User: The target is pyridoxamine 5'-phosphate oxidase N-terminal domain-containing protein.

Target sequence: MSNPPLPEEAVAMLKKPNPAVIATLRSDGQPVSTATWYLWDDGRILINMDKGRKRLDHIRADPRVTLTVLDEDNWYTHVSIIGHVAELRDDTDLSGIDRLAQQYLGKEYPQRDRGRVSAWIEIDRWHGWGAHKDNSQPG

Starting antibody Fv: VH: EVTLKESGPALVKPTQTLTLTCTFSGFSLTTFGVSVGWIRQPPGKALEWLANIFFDDSKDYNPSLKNRLTISKDTSKNQVVLTMTNMDPVDTATYYCARLKGSVITVWGQGTMVTVSS VL: DIQMTQSPSSLSASVGDRVTITCLASEDIYDRLAWYQQKPGKAPKLLIYAADVLQSGVPSRFSGSGSGTDYTLTISSLQPEDFATYYCQQDLRYPFTFGGGTKVEIK

In silico complex, binder last:
């Protein structure tokens, strides 16, 4: 695992609409993972979720998360992020989810009538595989 | 290899309807996050986005031209069709179709010049 | 609609020069900015997306920078094949809008 900042080539990869998996912790310590959209946002990772998602309840109780991002063109190239949610914000005008939807769908998010929350993940450690392997540090 | 090619009339009279066809290869318009758009460029002037049609059959149109534009697709033929009504000499331009992944225009067609003149 | 103001409208430069082109958005576009190169009689070609990500196959002498409303395309050492018109474009939301273009000419 490497300390931030991530090298330019890893950041360029993270700016693509890649498949990603987030893991959170239940109160009993059990990891739970799910597919998610994400967005690189000026050194942090933006995610967005429905207010009713259990993932949001987990984050509020324990802000530690991991995010694994697979290159959309070659999933053997990937970046794993250890981080924590440093900010939660109600997405009342849906502008947060619309940023992610623009990246992944090319248009605004279609569901307009549900409450959502944006979360910003600060990166504590990272690890790259394939083209983004950091050979200066243990993998 | 991704390619797109525009076809249609080179000359249209004022008030007539323009129909342009984009024939593409190397990708499918059913793929998640893919769309095909139309952009035009008047001679010596800037680019103007016209319309997109998305993998899920939704569509977006430039609001300034919305009442004049219709976009449709035939995924079995790898074609997208743009129709523009009530053509005027100010609509003289090169018309491009393009493939988008998410919101990024990744590949452009060669363009077709359309002149609107009596 | 998001207005994109590009400057300069034209510039003259010699092979080997460092060239800088500026694009201003009328509001924050969160790095949702692309740069295109267009040669006479040809379609535009994507150079940079997401403000600073180089498209595959584009030479490393091209780079993008900026944030918020202010964005810059830089060509570090101009080559003969770089004489063209350059456009910025925001893709934060529809309607997508383009800058007015910058024509880079040989001095």
């Amino acid at each position: 695992m490497s300390n931030p900042p991530l090298p330019e080539e890893a950041v360029a990869m993270l700016k693509k609409p890649n498949p990603a998996v987030i893991a959170t912790l239940r109160s009993d310590g059990q990891p739970v993972s799910t597919a998610t959209w994400y967005l690189w946002d000026d050194g942090r990772i933006l995610i967005n979720m429905d207010k009713g998602r259990k993932r949001l309840d987990h984050i509020r109780a324990d802000p530690r998360v991991t995010l694994t991002v697979l290159d959309e063109d070659n999933w053997y190239t990937h970046v794993s992020i250890i981080g924590h949610v440093a900010e939660l914000r109600d997405d009342t005008d849906l502008s947060g989810i619309d940023r992610l939807a623009q990246q992944y769908l090319g248009k605004e998010y279609p569901q307009r009538d549900r409450g959502r929350v944006s979360a910003w993940i600060e990166i504590d450690r990272w690890h790259g595989w394939g083209a983004h392997k950091d050979n200066s540090q243990p993998g | 290899e991704v390619t797109l090619k525009e076809s249609g009339p080179a000359l249209v009279k004022p008030t007539q309807t323009l129909t342009l066809t984009c024939t593409f290869s190397g990708f499918s318009l059913t793929t998640f996050g893919v769309s095909v758009g139309w952009i035009r460029q008047p001679p010596g002037k800037a680019l103007e986005w016209l319309a997109n049609i998305f993998f899920d059959d939704s569509k977006d149109y430039n609001p300034s031209l919305k009442n004049r534009l219709t976009i449709s697709k035939d995924t079995s033929k790898n074609q997208v069709v743009l129709t523009m009504t009530n053509m005027d000499p100010v609509d003289t331009a090169t018309y491009y179709c393009a493939r988008l992944k998410g919101s990024v225009i990744t590949v452009w067609g060669q363009g077709t010049m359309v002149t609107v003149s009596s | 609609d998001i207005q994109m103001t590009q400057s300069p409208s034209s510039l003259s430069a010699s092979v080997g020069d460092r060239v800088t082109i500026t694009c201003l958005a009328s509001e924050d576009i969160y790095d949702r900015l692309a740069w295109y190169q267009q040669k006479p009689g040809k379609a535009p070609k994507l150079l940079i997306y997401a403000a600073d990500v180089l498209q595959s196959g584009v030479p490393s002498r091209f780079s993008g920078s900026g944030s918020g409303t202010d964005y810059t395309l830089t060509i570090s050492s101009l080559q003969p094949e770089d004489f063209a018109t350059y456009y910025c474009q925001q893709d934060l939301r529809y309607p997508f809008t383009f800058g007015g273009g910058t024509k880079v000419e040989i001095k």

Expert: Every structure and effect described here comes from computational prediction rather than measurement.

User: Numbering each chain sequentially, light chain (LC) Arg32 hydrogen-bonds to target Gln103. Is LC R32L predicted to make a better or a worse binder?

Expert: A far worse one, so the starting design remains the reference. The mutant cannot be placed reliably on the target. Leucine's inability to make that hydrogen bond may contribute.

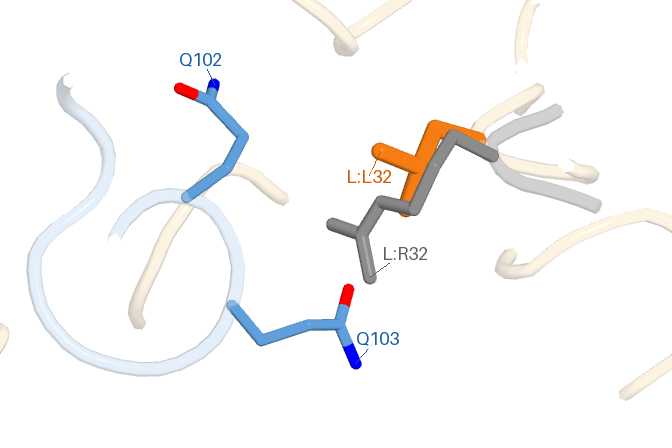
LC R32L beside target Gln102 and Gln103, with the old side chain gray, the new one orange and target residues blue. The close-ups each come from a single predicted structure, whose polar contacts are dashed; the text counts only contacts that most of the models share.

User: Heavy chain (HC) Phe54 rests against target Gly106 and Lys107. Is HC F54H expected to bind more strongly or more weakly than the reference?

Expert: Much more strongly in the prediction, and it becomes the reference. Histidine keeps the Lys107 contact but gives up Gly106, and LC Asp91 loses its backbone hydrogen bond to target Gln102. These contacts do not explain the gain.

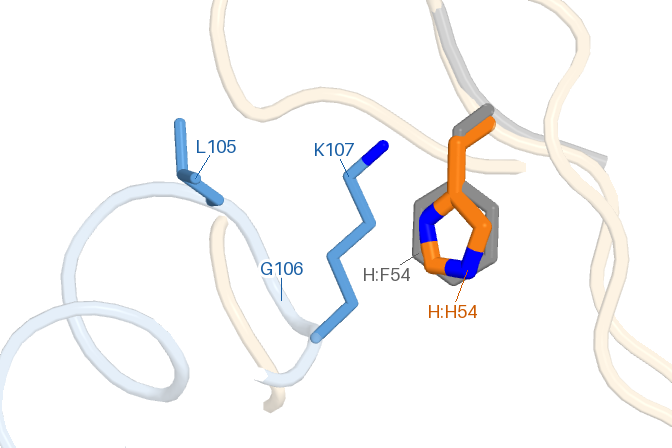
HC F54H with target Leu105, Gly106 and Lys107.

User: HC Ser58 hydrogen-bonds to target Lys107. Is predicted binding better, worse or the same with HC S58K?

Expert: Far worse, and no dependable bound arrangement emerges. The replacement probably puts a positive charge beside Lys107, exchanging a hydrogen bond for repulsion.

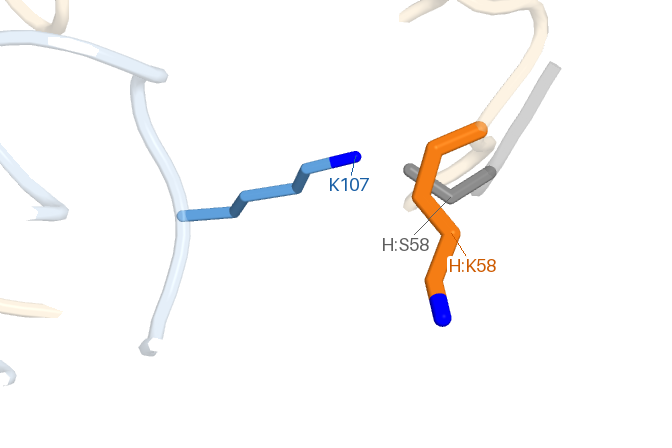
HC S58K with target Lys107.

User: HC Phe55 lies against target Leu105. Does HC F55W make a better or a worse binder in the model?

Expert: A better one, and it is carried forward. Tryptophan keeps the position aromatic, yet it only grazes Leu105, so the contacts offer no clear reason for the improvement.

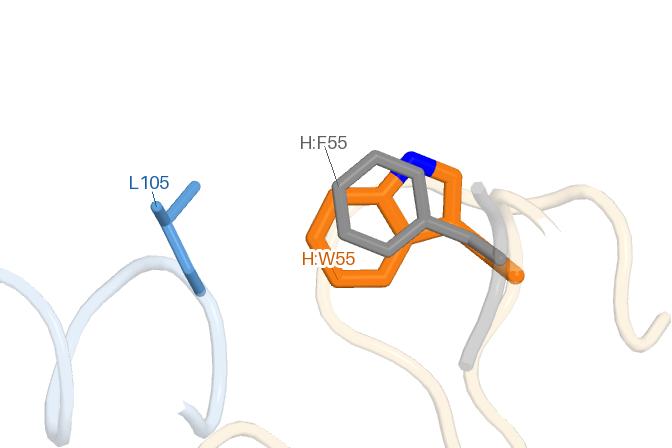
HC F55W with target Leu105.

User: HC Ser58 still has its hydrogen bond to target Lys107. Is HC S58G computed to be stronger or weaker than the reference?

Expert: Much weaker. Glycine hardly reaches Lys107, and LC Ala50 loses a backbone hydrogen bond to target Lys15. Removing the hydroxyl likely deprives Lys107 of a partner, and glycine may also loosen the binder's loop.

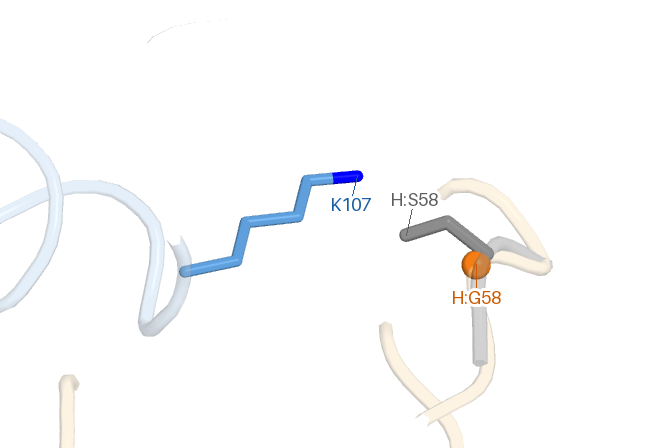
HC S58G with target Lys107.

User: HC His54 sits against target Lys107. Does HC H54W come out better, worse or the same for predicted binding?

Expert: Far worse, with no trustworthy placement on the target. Both histidine and phenylalanine can be accommodated here, so tryptophan's double ring may simply be too large.

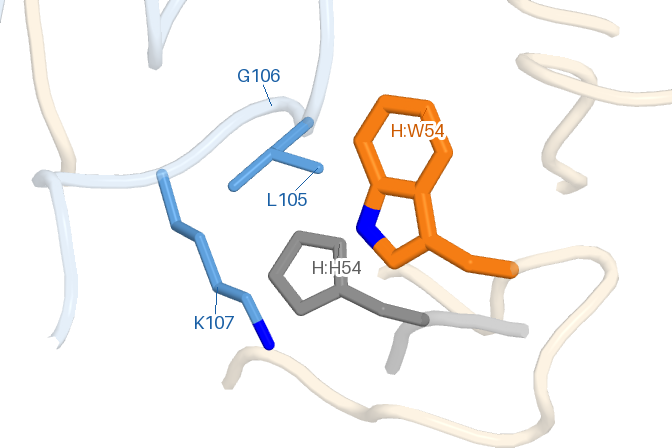
HC H54W with target Leu105, Gly106 and Lys107.

User: HC Ser103 touches target Gln102 and hydrogen-bonds to its side chain and backbone. LC Ala50 touches target Lys15 and makes a backbone hydrogen bond to it. Is HC S103Q + LC A50Y predicted to give a better or a worse binder?

Expert: A far worse one, whose bound position is uncertain. Both replacements enlarge small residues that lie close to the target, so crowding is plausible, but neither can be blamed individually.

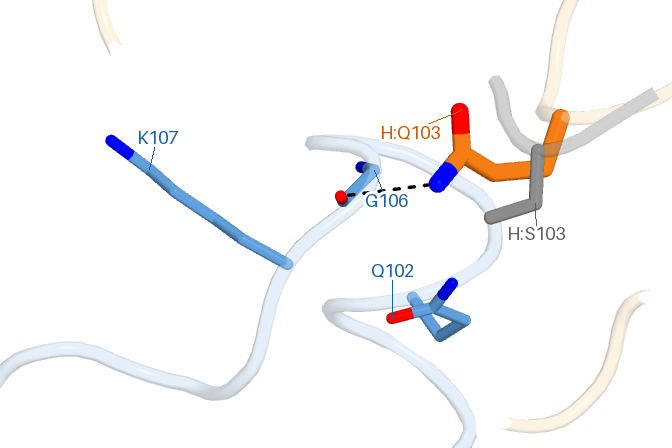
HC S103Q with target Gln102, Gly106 and Lys107.

User: HC His54 contacts target Lys107, HC Ser58 hydrogen-bonds to it, and LC Arg32 hydrogen-bonds to target Gln103. Is modelled binding stronger or weaker with HC H54F + HC S58D + LC R32F?

Expert: Stronger, and all three enter the reference. HC Phe54 again meets target Gly106 and Lys107, HC Asp58 forms a salt bridge with Lys107, and LC Phe32 lies across target Leu39, Gln102 and Gln103. HC Trp55 now reaches Lys107 too. At target Gln102, LC Asp91 regains its backbone hydrogen bond while HC Ser103 loses its hydrogen bonds.

The charge pairing and the broad aromatic contact are plausible contributors, but their effects cannot be separated. Nor does this show that restoring HC Phe54 helps, since histidine does far better when that position changes alone.

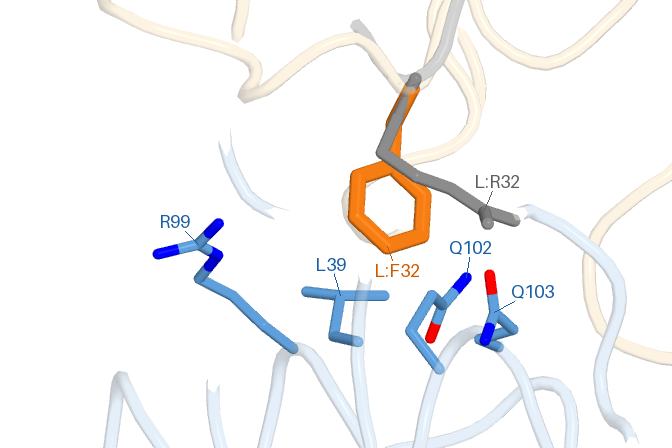
LC R32F with target Leu39, Arg99, Gln102 and Gln103.

User: LC Tyr30 leans on target Arg99, and the framework residue LC Tyr49 just brushes target Lys16. Is LC Y30F + LC Y49M predicted to bind better, worse or the same?

Expert: About the same, so the reference stands. LC Phe30 keeps the Arg99 contact, LC Met49 skims target Lys15 and Lys16, and LC Ala50 loses its backbone hydrogen bond to Lys15. The hydroxyl at LC position 30 looks dispensable, though the two replacements could offset each other.

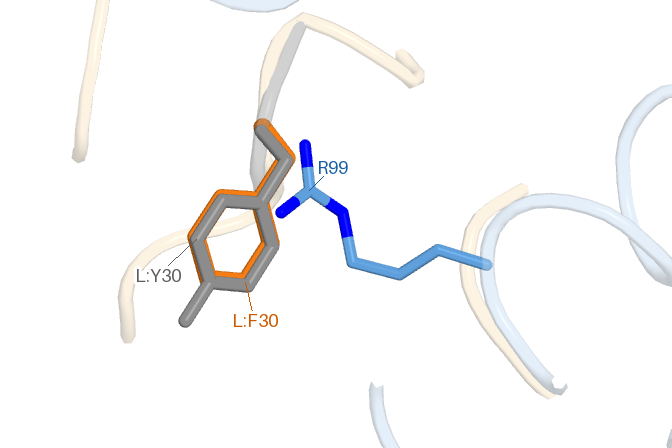
LC Y30F with target Arg99.

User: HC Gly102 makes only faint contact with the target stretch from Gln102 to Gly106, while LC Asp52 forms a salt bridge with target Lys15. Should we expect a better or a worse binder from HC G102Q + LC D52I?

Expert: The prediction is a better binder, and this mutant becomes the reference. HC Gln102 fits against target Pro17, Gln103, Tyr104 and Leu105. LC Ile52 trades the salt bridge for packing against target Val11, Ala12 and Lys15. Meanwhile, HC Phe54 loses target Gly106 and LC Phe32 loses target Leu39.

Glutamine seems to fill space that glycine leaves empty, and isoleucine suits a largely nonpolar patch of helix. Either or both could account for the gain.

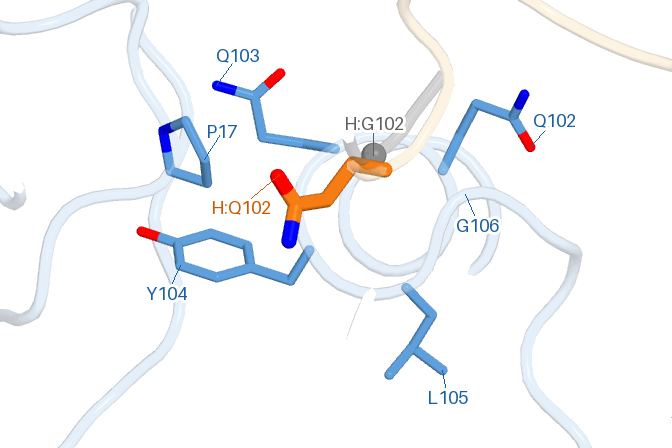
HC G102Q with target Pro17 and Gln102 through Gly106.

User: LC Leu92 lightly touches target Arg99 and Gln102. Is LC L92D better, worse or the same for computed binding?

Expert: Far worse. Aspartate keeps only a slight contact with Gln102 and forms no salt bridge with Arg99, while LC Ala50 loses its backbone hydrogen bond to target Lys15. A charge that is partly shielded from water without gaining a partner may be the cost.

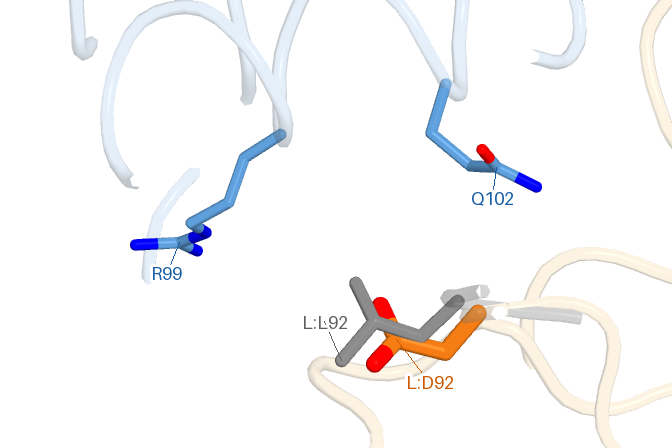
LC L92D with target Arg99 and Gln102.

User: HC Trp55 spans target Leu105 and Lys107. Is HC W55M modelled as a stronger or a weaker binder than the reference?

Expert: A much weaker one. Methionine makes no consistent contact with the target. Its flexible chain is hydrophobic but probably cannot replace the broad, rigid face of an aromatic ring.

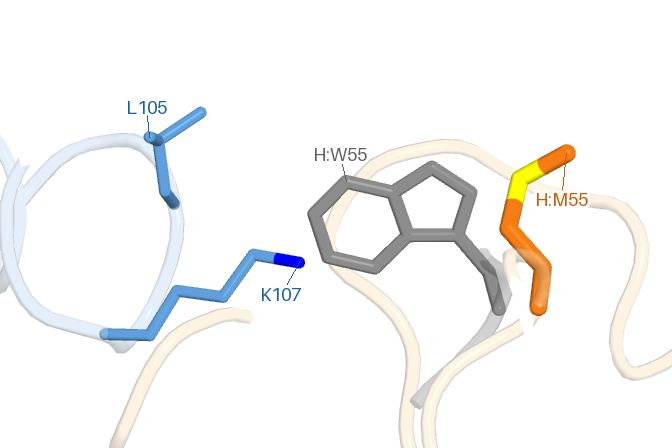
HC W55M with target Leu105 and Lys107.

User: Given LC Leu92's marginal contact with target Arg99 and Gln102, does LC L92Y make a better or a worse binder in the prediction?

Expert: Neither; it stays comparable, and leucine is retained. Tyrosine settles against Arg99, and LC Tyr49 makes fuller contact with target Lys16. The added packing apparently brings little net benefit.

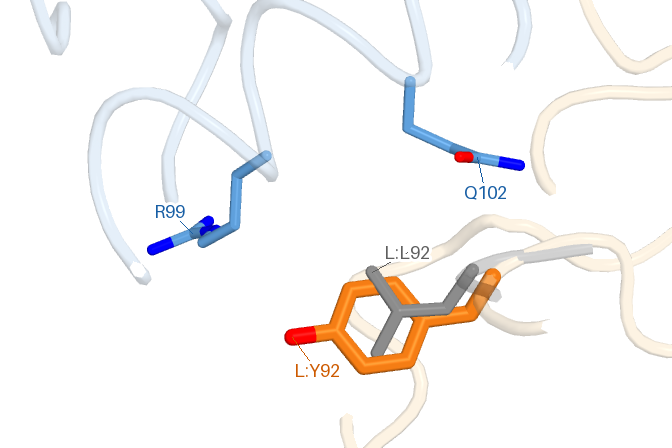
LC L92Y with target Arg99 and Gln102.

User: LC Phe32 rests on target Gln102 and Gln103, and LC Ile52 covers target Val11, Ala12 and Lys15. Is LC F32S + LC I52L expected to be stronger or weaker than the reference?

Expert: Predicted binding is much weaker. LC Ser32 has no lasting target contact, and LC Leu52 keeps Ala12 and Lys15 but misses Val11. At target Gln102, HC Ser103 exchanges packing for hydrogen bonds and LC Asp91 loses its backbone hydrogen bond. HC Gln102 gains a hydrogen bond to the backbone of target Tyr104.

The new polar contacts seem not to make up for the lost packing, although the damage cannot be assigned to one replacement.

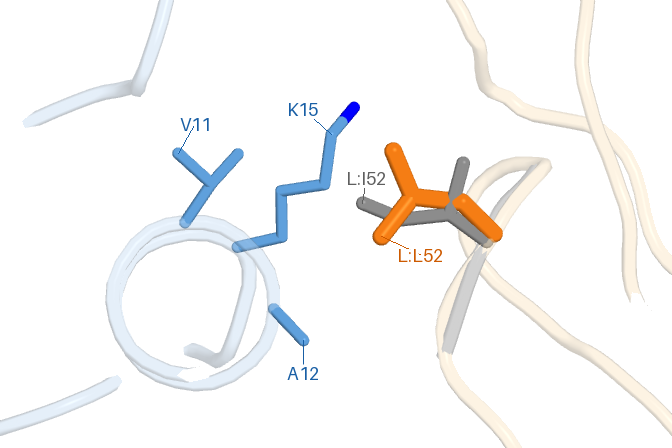
LC I52L with target Val11, Ala12 and Lys15.

User: LC Leu92 still only brushes target Arg99 and Gln102. Is LC L92I predicted to bind better, worse or the same?

Expert: About the same, and the reference is unchanged. Isoleucine touches those residues just as lightly, while LC Tyr49 and LC Val53 gain packing against target Lys16. This fits a position that accepts several large, uncharged side chains.

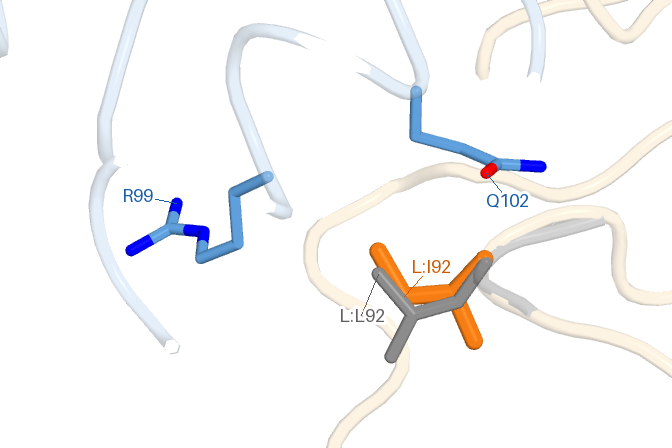
LC L92I with target Arg99 and Gln102.

User: Which design ranks best overall?

Expert: The one carrying HC F55W + HC S58D + HC G102Q + LC R32F + LC D52I, with HC position 54 back at phenylalanine. It is predicted to bind far better than the starting design, and its interface is modelled with confidence.

Its sequence: VH: EVTLKESGPALVKPTQTLTLTCTFSGFSLTTFGVSVGWIRQPPGKALEWLANIFWDDDKDYNPSLKNRLTISKDTSKNQVVLTMTNMDPVDTATYYCARLKQSVITVWGQGTMVTVSS VL: DIQMTQSPSSLSASVGDRVTITCLASEDIYDFLAWYQQKPGKAPKLLIYAAIVLQSGVPSRFSGSGSGTDYTLTISSLQPEDFATYYCQQDLRYPFTFGGGTKVEIK

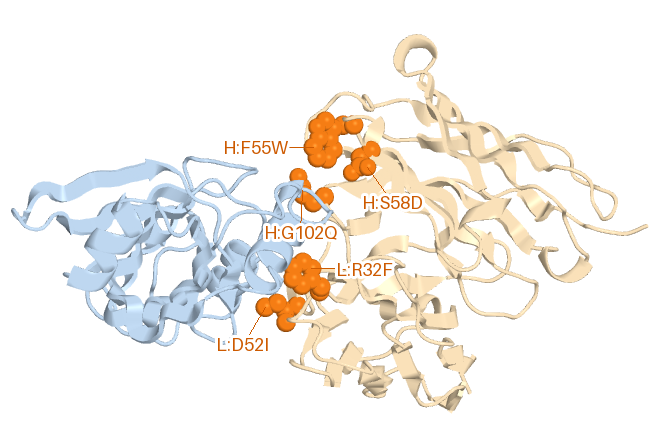
The whole final complex, with the target pale blue, the binder pale orange and side chains that differ from the start as orange spheres.

User: What does this target want from a binder?

Expert: Around target Leu105 to Lys107, the predictions favor aromatic rings and acidic partners. HC Phe32 and Trp55 cover Leu105, HC Phe54 and Trp55 lie against Lys107, and HC Asp56 and Asp58 pair with its charge. Histidine also suits HC position 54, and LC Tyr94 hydrogen-bonds to the backbone of target Gly106.

Along the target's helices, they favor close packing: an aromatic at LC 30 against target Arg99, another at LC 32 against target Gln102 and Gln103, glutamine at HC 102 beside target Tyr104, and isoleucine at LC 52 over target Val11 and Ala12. These preferences rest largely on combined replacements. Target Lys15 keeps polar partners in LC Asp31 and the backbone of LC Ala50.

The predictions disfavor lysine or glycine at HC 58, tryptophan at HC 54, methionine at HC 55, leucine at LC 32 and aspartate at LC 92. They also argue against combining serine at LC 32 with leucine at LC 52, and against enlarging HC Ser103 and LC Ala50 together.